Q: The target is the putative catalytic core domain of a MazG NTP pyrophosphohydrolase from Chloroflexota, and the binder is a nanobody. Each chain is numbered sequentially as shown.
Target: MEFQKMVHRAMDLRKKYDLKETELYGSSSTASQLAEGFASDVSNLIKFMQAEHGQRDIANSTDRIESQLAHCLWSVITISQMRGIDLERAFMESMDRLETHMMEADE
Starting binder: DVQLVESGGGSVQAGGSLRLSCAASGKTDGLGLMGWFRQAPGKEREGVAAGNSFTHGTYYADSVKGRFTVSLDNAENTVYLQMNSLKPEDTALYYCAATREEFVPYNDPEEYAYWGQGTQVTVSS

Computed backbone of the complex, before any changes:
Amino acid sequence: MEFQKMVHRAMDLRKKYDLKETELYGSSSTASQLAEGFASDVSNLIKFMQAEHGQRDIANSTDRIESQLAHCLWSVITISQMRGIDLERAFMESMDRLETHMMEADE
Amino acid sequence: DVQLVESGGGSVQAGGSLRLSCAASGKTDGLGLMGWFRQAPGKEREGVAAGNSFTHGTYYADSVKGRFTVSLDNAENTVYLQMNSLKPEDTALYYCAATREEFVPYNDPEEYAYWGQGTQVTVSS
């Protein structure tokens, strides 16, 4: 399963950073701290998109959108796993709820 | 080659707030840690706070935890230091610093290759 491979890869990397942070600083990042970083990732994504439309002057903004989206996904995966959330199930349930809202609006 | 320029320093009464900014320019790709040091007259330079741009980890000196917040804007290559509940003992020249290393002590000035000229923060009682 492609998604589970991405989850495995993301968590292997998170574990390596956790070990290094603990060695250097005595503790590793919490889910709350990762969420703060995720907010920063989203802000950067917005700025890169603004640069594509000429609203900001940021070099290589198109290429950086790809890497920034990948980093956002890493954050979402790591936070979900640290909180014991089955992310795939949660996503599918959220899509179901949105679809139901759309069908109710058509009634 | 990386150049760092600080701004946002000034004078404030105890209990007040200031926000420092540091913009990086030049070959900024691969900057791992960006952070803040300070030096008061007659004292050694000390690490204040830093952020890791790859992991989003943030690190603080015990004397500023809960009062200061470091944040990174990777899109603009800028690091910020929000300083709240300022005390007279926070009075110092504040330096921005950066390194391409991501696995070094945040508070070790010898690990940082790039430095700003500093911005003065003065907190009066």
Where on the target is the site?

A: Mostly on helices, with residues from nearby loops. The target offers aromatic residues (Y17, Y25, F48, H71, W74), nonpolar L24 and L34, and charges of both signs, among them K20, E21, D41, K47 and R64. Everything said here about structure and binding comes from a prediction model; no assay has measured any of it. The starting binder has no reliably modelled placement on the target.

Q: Round one changes the starting design, our first working design. Suppose Y59L, in CDR2, and Y106S, in CDR3, were introduced into the binder together. What would happen to its predicted binding?

A: It would probably weaken, so neither mutation is kept. Both replace a tyrosine, one with a nonpolar side chain and the other with a small polar one. No trustworthy pose exists before or after, so the contacts cannot explain the result.

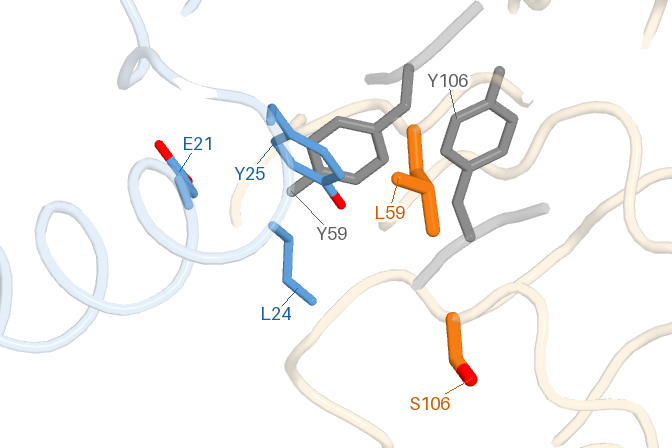
Close-up of Y59L and Y106S near target residues E21, L24 and Y25, with the old side chains gray, the new ones orange and the target's residues blue. Here and below, any dashes link polar atoms that lie close in one sampled model; only those that persist from model to model count as bonds in the text.

Q: The next round pairs two CDR2 mutations, S53T and T55S. Is this variant predicted to bind the target worse than the working design?

A: No, it is predicted to bind better, and both mutations carry forward. A usable pose now appears. In it the binder's S55 rests against the target's Y17, while T53 has no lasting contact. Serine is slightly smaller than threonine, which may suit the space beside Y17, but the pair was tried together and the credit cannot be divided.

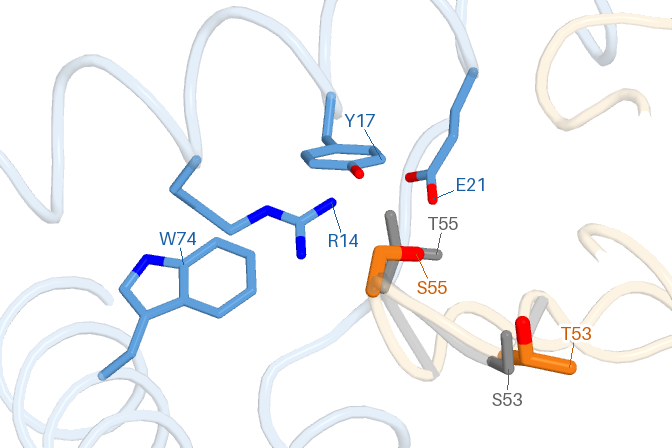
Close-up of T55S and S53T near target residues R14, Y17, E21 and W74.

Q: Now Y59G in CDR2 comes with E102Q in CDR3. Does the variant retain, exceed or fall short of the working design's predicted binding?

A: It exceeds it, and both mutations are kept. Y59 had hydrogen-bonded to the target's E21 and lain against E21 and Y25; G59 only grazes Y25. Q102 keeps E102's hydrogen bond and packing with Y17, and its backbone adds a hydrogen bond to Y25. Elsewhere, the binder's L33 and N52 now reach Y25 and D29 pairs with R64, while the D73 salt bridge to K47 and contacts from H56 and A75 are lost. Removing the bulk at 59 may let neighbouring residues approach Y25, though the two mutations are not separated.

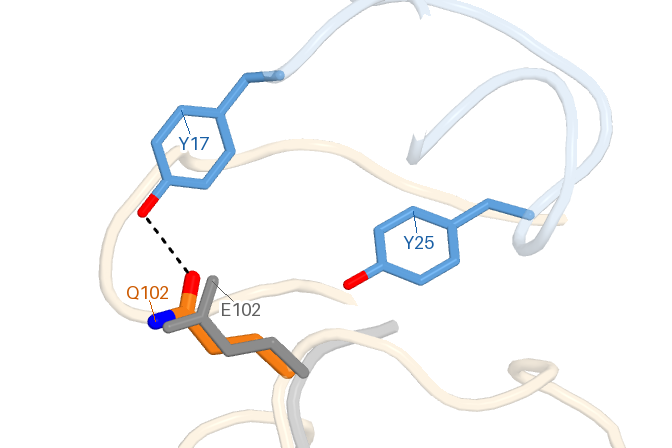
Close-up of E102Q near target residues Y17 and Y25.

Q: Next is F54M alone, in CDR2. How would you describe its impact on predicted binding?

A: Positive, most likely, and M54 joins the working design. F54 had offered a backbone hydrogen bond to the target's H71; M54 instead lightly touches Y17, H71 and W74. The binder's D73 regains its salt bridge with K47, and A75 contacts N44 and F48, while D29, S55 and N74 each lose a polar contact. Methionine's flexible, nonpolar chain may suit these aromatic neighbours.

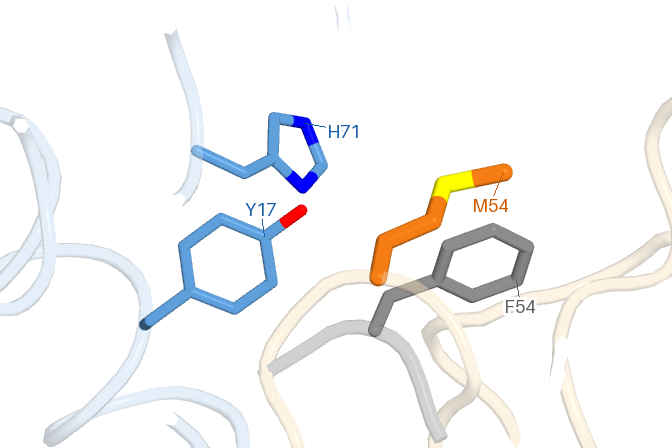
Close-up of F54M near target residues Y17 and H71.

Q: Two neighbours in CDR3 change next. What happens to predicted binding when the binder carries F103L and V104W?

A: It probably deteriorates badly, and both mutations are dropped. F103 had been lying against the target's Y17, K20 and L24, with V104 lightly touching L24 and Y25. The variant has no dependable pose. Leucine lacks phenylalanine's aromatic face, which may matter beside Y17, but the much larger tryptophan could equally be to blame.

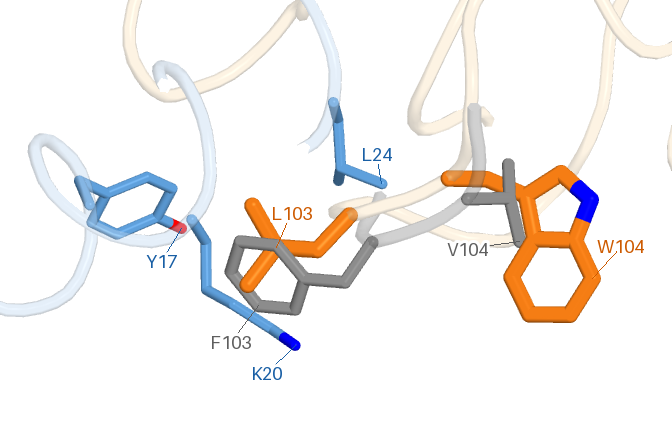
Close-up of F103L and V104W near target residues Y17, K20 and L24.

Q: Q102I and E111G, both in CDR3, come next. If they were the only differences from the working design, would predicted binding remain the same?

A: No, it would be expected to decrease, so Q102 and E111 stay. I102 still lies against the target's Y17 and keeps the backbone hydrogen bond to Y25, but the side-chain hydrogen bond to Y17 is gone. Isoleucine cannot make one, which may account for the loss. Position 111 has no lasting target contact either way, though its share remains untested here.

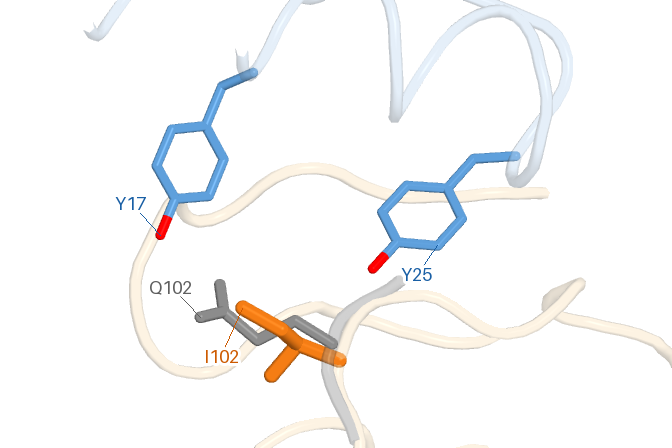
Close-up of Q102I near target residues Y17 and Y25.

Q: Suppose M54Q in CDR2 and Q102Y in CDR3 were introduced together. What would happen to predicted binding?

A: It would probably weaken severely, and neither is kept. Q54 still brushes the target's H71 but loses its light touches on Y17 and W74. Y102 loses both the hydrogen bond and the packing with Y17, keeping only its backbone bond to Y25. Tyrosine's greater bulk may fit poorly beside Y17, but the test does not say which mutation costs more.

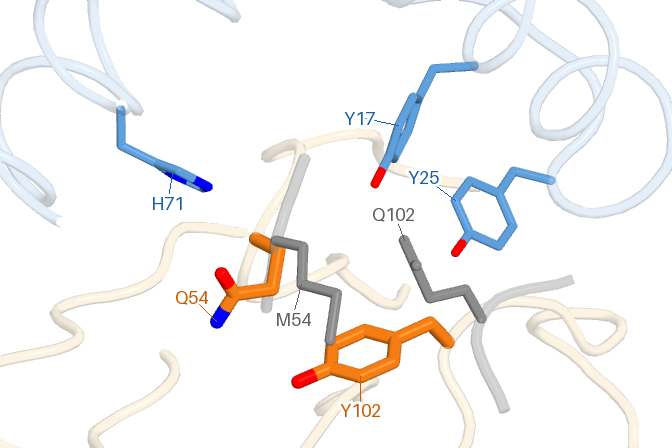
Close-up of Q102Y and M54Q near target residues Y17, Y25 and H71.

Q: Now a charge reversal in CDR3, E111K, on its own. Is this variant worse at binding the target than the working design, as predicted?

A: Yes, it is predicted to be worse, so E111 remains. Neither side chain has a lasting target contact. Elsewhere the binder swaps contacts: D29 pairs with R64, and the backbones of M54 and S55 bond to H71 and R14, but D73 loses K47 and A75 loses N44. That mixed exchange does not clearly explain the drop.

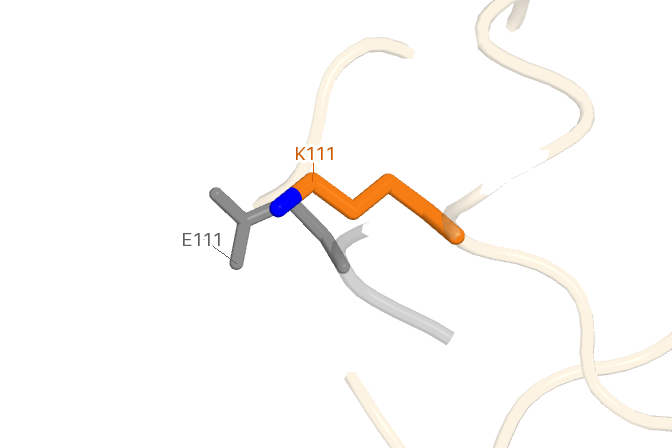
Close-up of E111K, with no target residue close enough to be drawn.

Q: Next, N52H in CDR2, alone. Does it retain, exceed or fall short of the working design's predicted binding?

A: It falls far short, and N52 is kept. N52 hydrogen-bonds to the target's Y25 and rests against it; with H52 the pose is no longer reliable. Histidine can also hydrogen-bond, so its larger ring may be what fits badly.

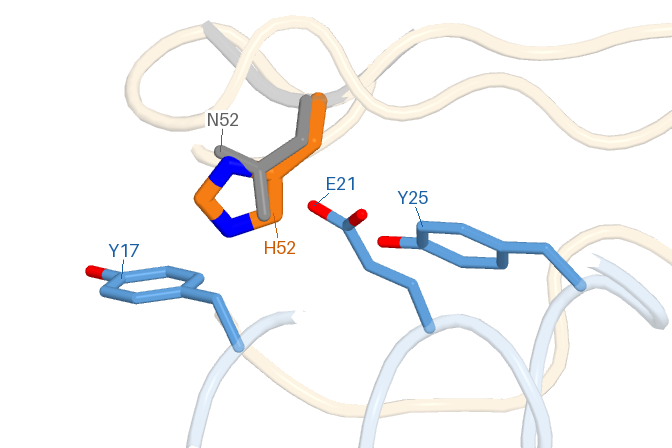
Close-up of N52H near target residues Y17, E21 and Y25.

Q: T99V and A113D sit near opposite ends of CDR3. How would you describe their combined impact on predicted binding?

A: Positive, most likely, and both enter the working design. Neither position has a lasting target contact before or after, and the only listed change is that the binder's H56 no longer rests against D41. The contacts therefore do not explain the gain, nor can it be assigned to one mutation.

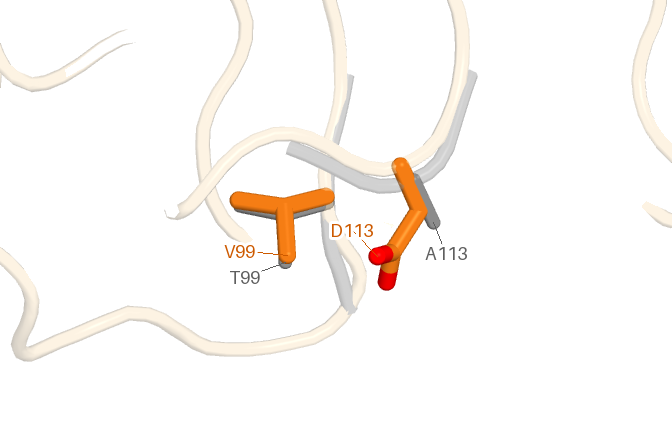
Close-up of T99V and A113D, with no target residue close enough to be drawn.

Q: What happens to predicted binding when the binder carries N52P in CDR2 and Y106F in CDR3?

A: It probably deteriorates sharply, so both are rejected. N52 had its hydrogen bond and packing with the target's Y25; Y106 shared a backbone-to-backbone hydrogen bond with L24 and also lay against Y25. No dependable pose survives. Proline's side chain cannot replace asparagine's hydrogen bond, a likely contributor, but Y106F is not cleared.

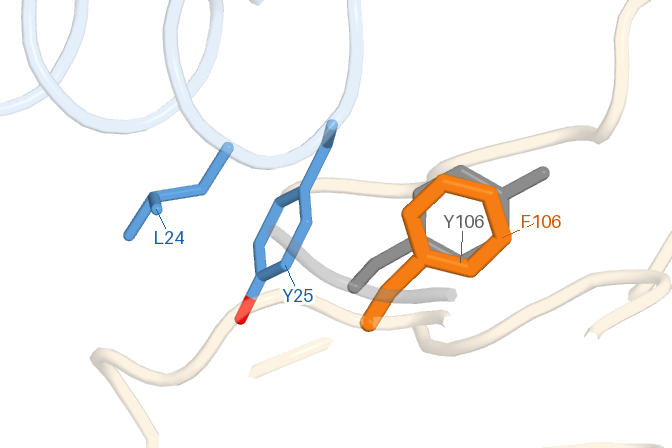
Close-up of Y106F near target residues L24 and Y25.

Q: Position 59 in CDR2 changes again, this time G59S alone. Would predicted binding remain the same?

A: No, it would be expected to decrease greatly, and G59 stays. S59 grazes the target's Y25 just as glycine did, and the backbone of V104 gains a hydrogen bond to Y25. But L33 and N52 lose their contacts with that same tyrosine. Even a small added side chain may disturb how these neighbours settle.

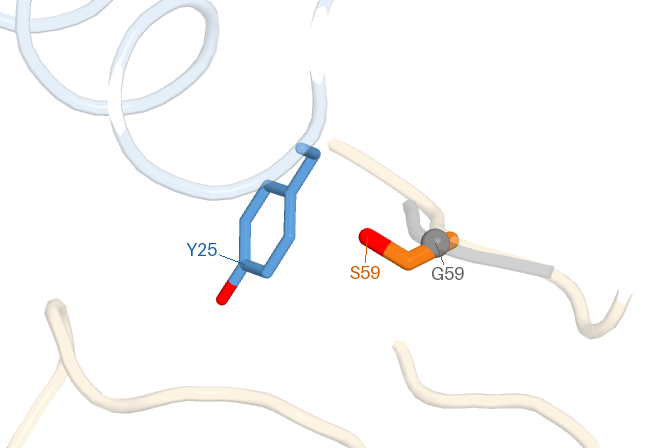
Close-up of G59S near target residue Y25.

Q: Suppose T58V in CDR2 and P105Y in CDR3 were introduced together. What would happen to predicted binding?

A: Probably little change at all, so the working design stays as it is. V58 keeps the light touches on the target's S27 and Y25 and adds one on Q33. Y105 lies against L24, as P105 did. Proline and tyrosine both offer nonpolar surface to that leucine, which may be why the swap is tolerated.

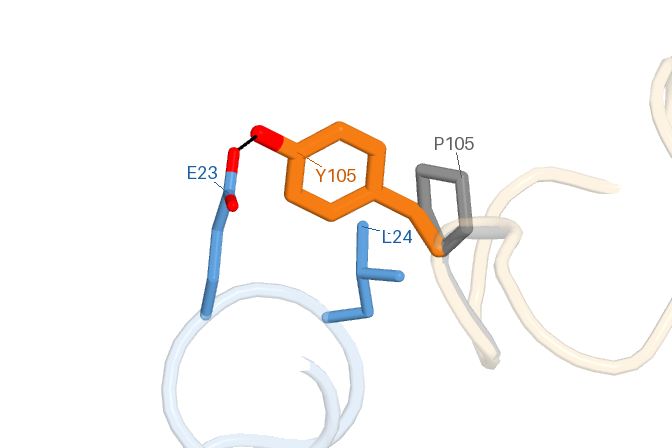
Close-up of P105Y near target residues E23 and L24.

Q: V104L and Y106V are both in CDR3. Is this variant predicted to be worse at binding than the working design?

A: Yes, it is predicted to be worse, and neither is adopted. L104 gains a backbone hydrogen bond to the target's Y25. V106 still lies against Y25 but loses the backbone pairing with L24, and L33 and N52 let go of Y25. Losing the aromatic ring at 106 may loosen this area, although V104L could contribute.

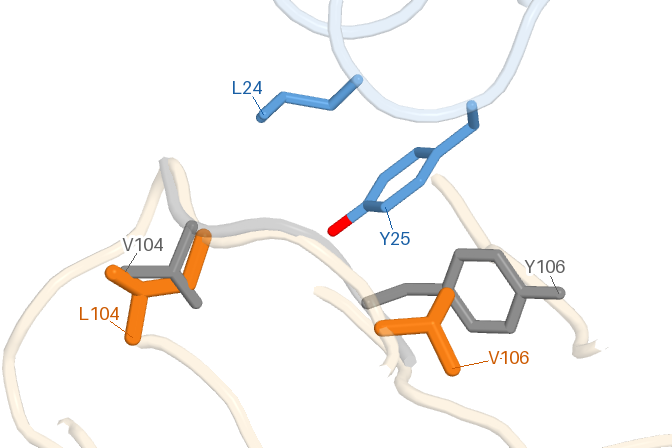
Close-up of Y106V and V104L near target residues L24 and Y25.

Q: Next, S55G in CDR2 with P105I in CDR3. Does the variant retain, exceed or fall short of the working design's predicted binding?

A: It falls short, so S55 and P105 remain. S55 had packed against the target's Y17 and hydrogen-bonded to E21; G55 has only a backbone hydrogen bond to R14. I105 merely grazes L24, where proline had rested firmly. Glycine has no hydroxyl to offer E21, a plausible part of the loss, but the two mutations are not separated.

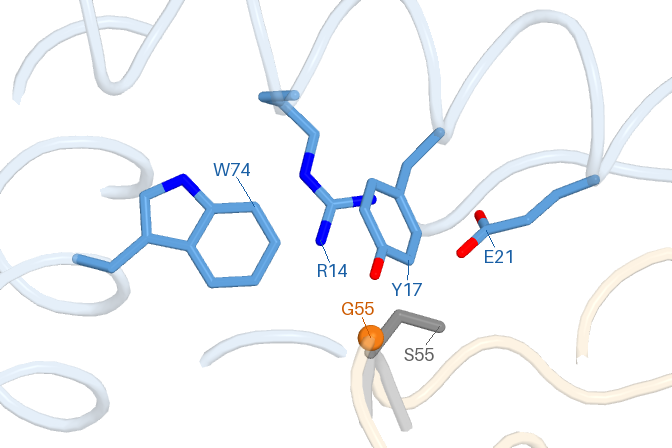
Close-up of S55G near target residues R14, Y17, E21 and W74.

Q: And S55R in CDR2, by itself: how would you describe its impact on predicted binding?

A: Strongly negative, most likely, so serine stays. Its contacts with the target's Y17 and E21 give way to a variant without a reliable pose. Arginine's positive charge should be welcome near E21, so its length and bulk are the likelier problem.

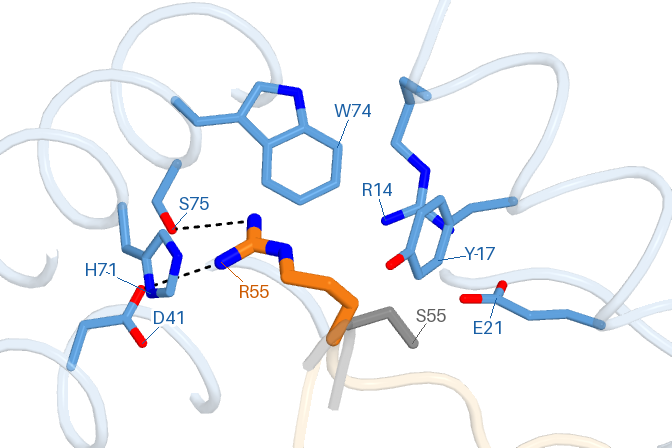
Close-up of S55R near target residues R14, Y17, E21, D41, H71, W74 and S75.

Q: Which design stands at the end?

A: The one reached with T99V and A113D, which also carries S53T, F54M, T55S, Y59G and E102Q. It is predicted to bind far better than the start, through an interface modelled with moderate confidence.
Final binder: DVQLVESGGGSVQAGGSLRLSCAASGKTDGLGLMGWFRQAPGKEREGVAAGNTMSHGTGYADSVKGRFTVSLDNAENTVYLQMNSLKPEDTALYYCAAVREQFVPYNDPEEYDYWGQGTQVTVSS

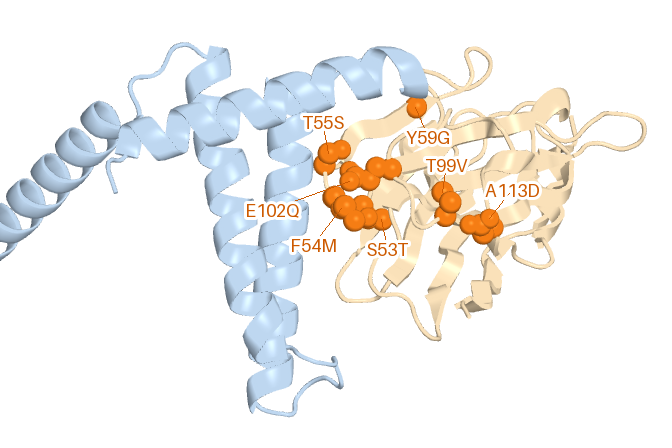
The whole final complex, with the target pale blue, the binder pale orange and the side chains that differ from the start shown as orange spheres.

Q: What does this target want from a binder?

A: The predictions favor a close fit around the target's Y17, L24 and Y25. At 52, keep asparagine for Y25; histidine alone is predicted to be very costly. At 55, keep a small side chain with a hydroxyl, serine, for Y17 and E21, and avoid arginine. At 59, glycine is favored over serine, apparently because it leaves the neighbours undisturbed.

In CDR3, glutamine at 102 suits Y17 through both hydrogen bonding and packing. Aromatic F103 and Y106 look valuable, and 105 needs nonpolar surface against L24, but those lessons come from paired mutations and are less certain. So does the preference for methionine over glutamine at 54, though methionine's gain over phenylalanine was seen alone.

Around the edge, H56 bonds to G37 and D41, D73 and E76 pair with K47 and R56, and A75 sits against N44, K47 and F48. None of these four was mutated, so keeping them is simply the cautious choice. Finally, avoid reversing the charge at 111: a position without direct contact can still matter to the prediction.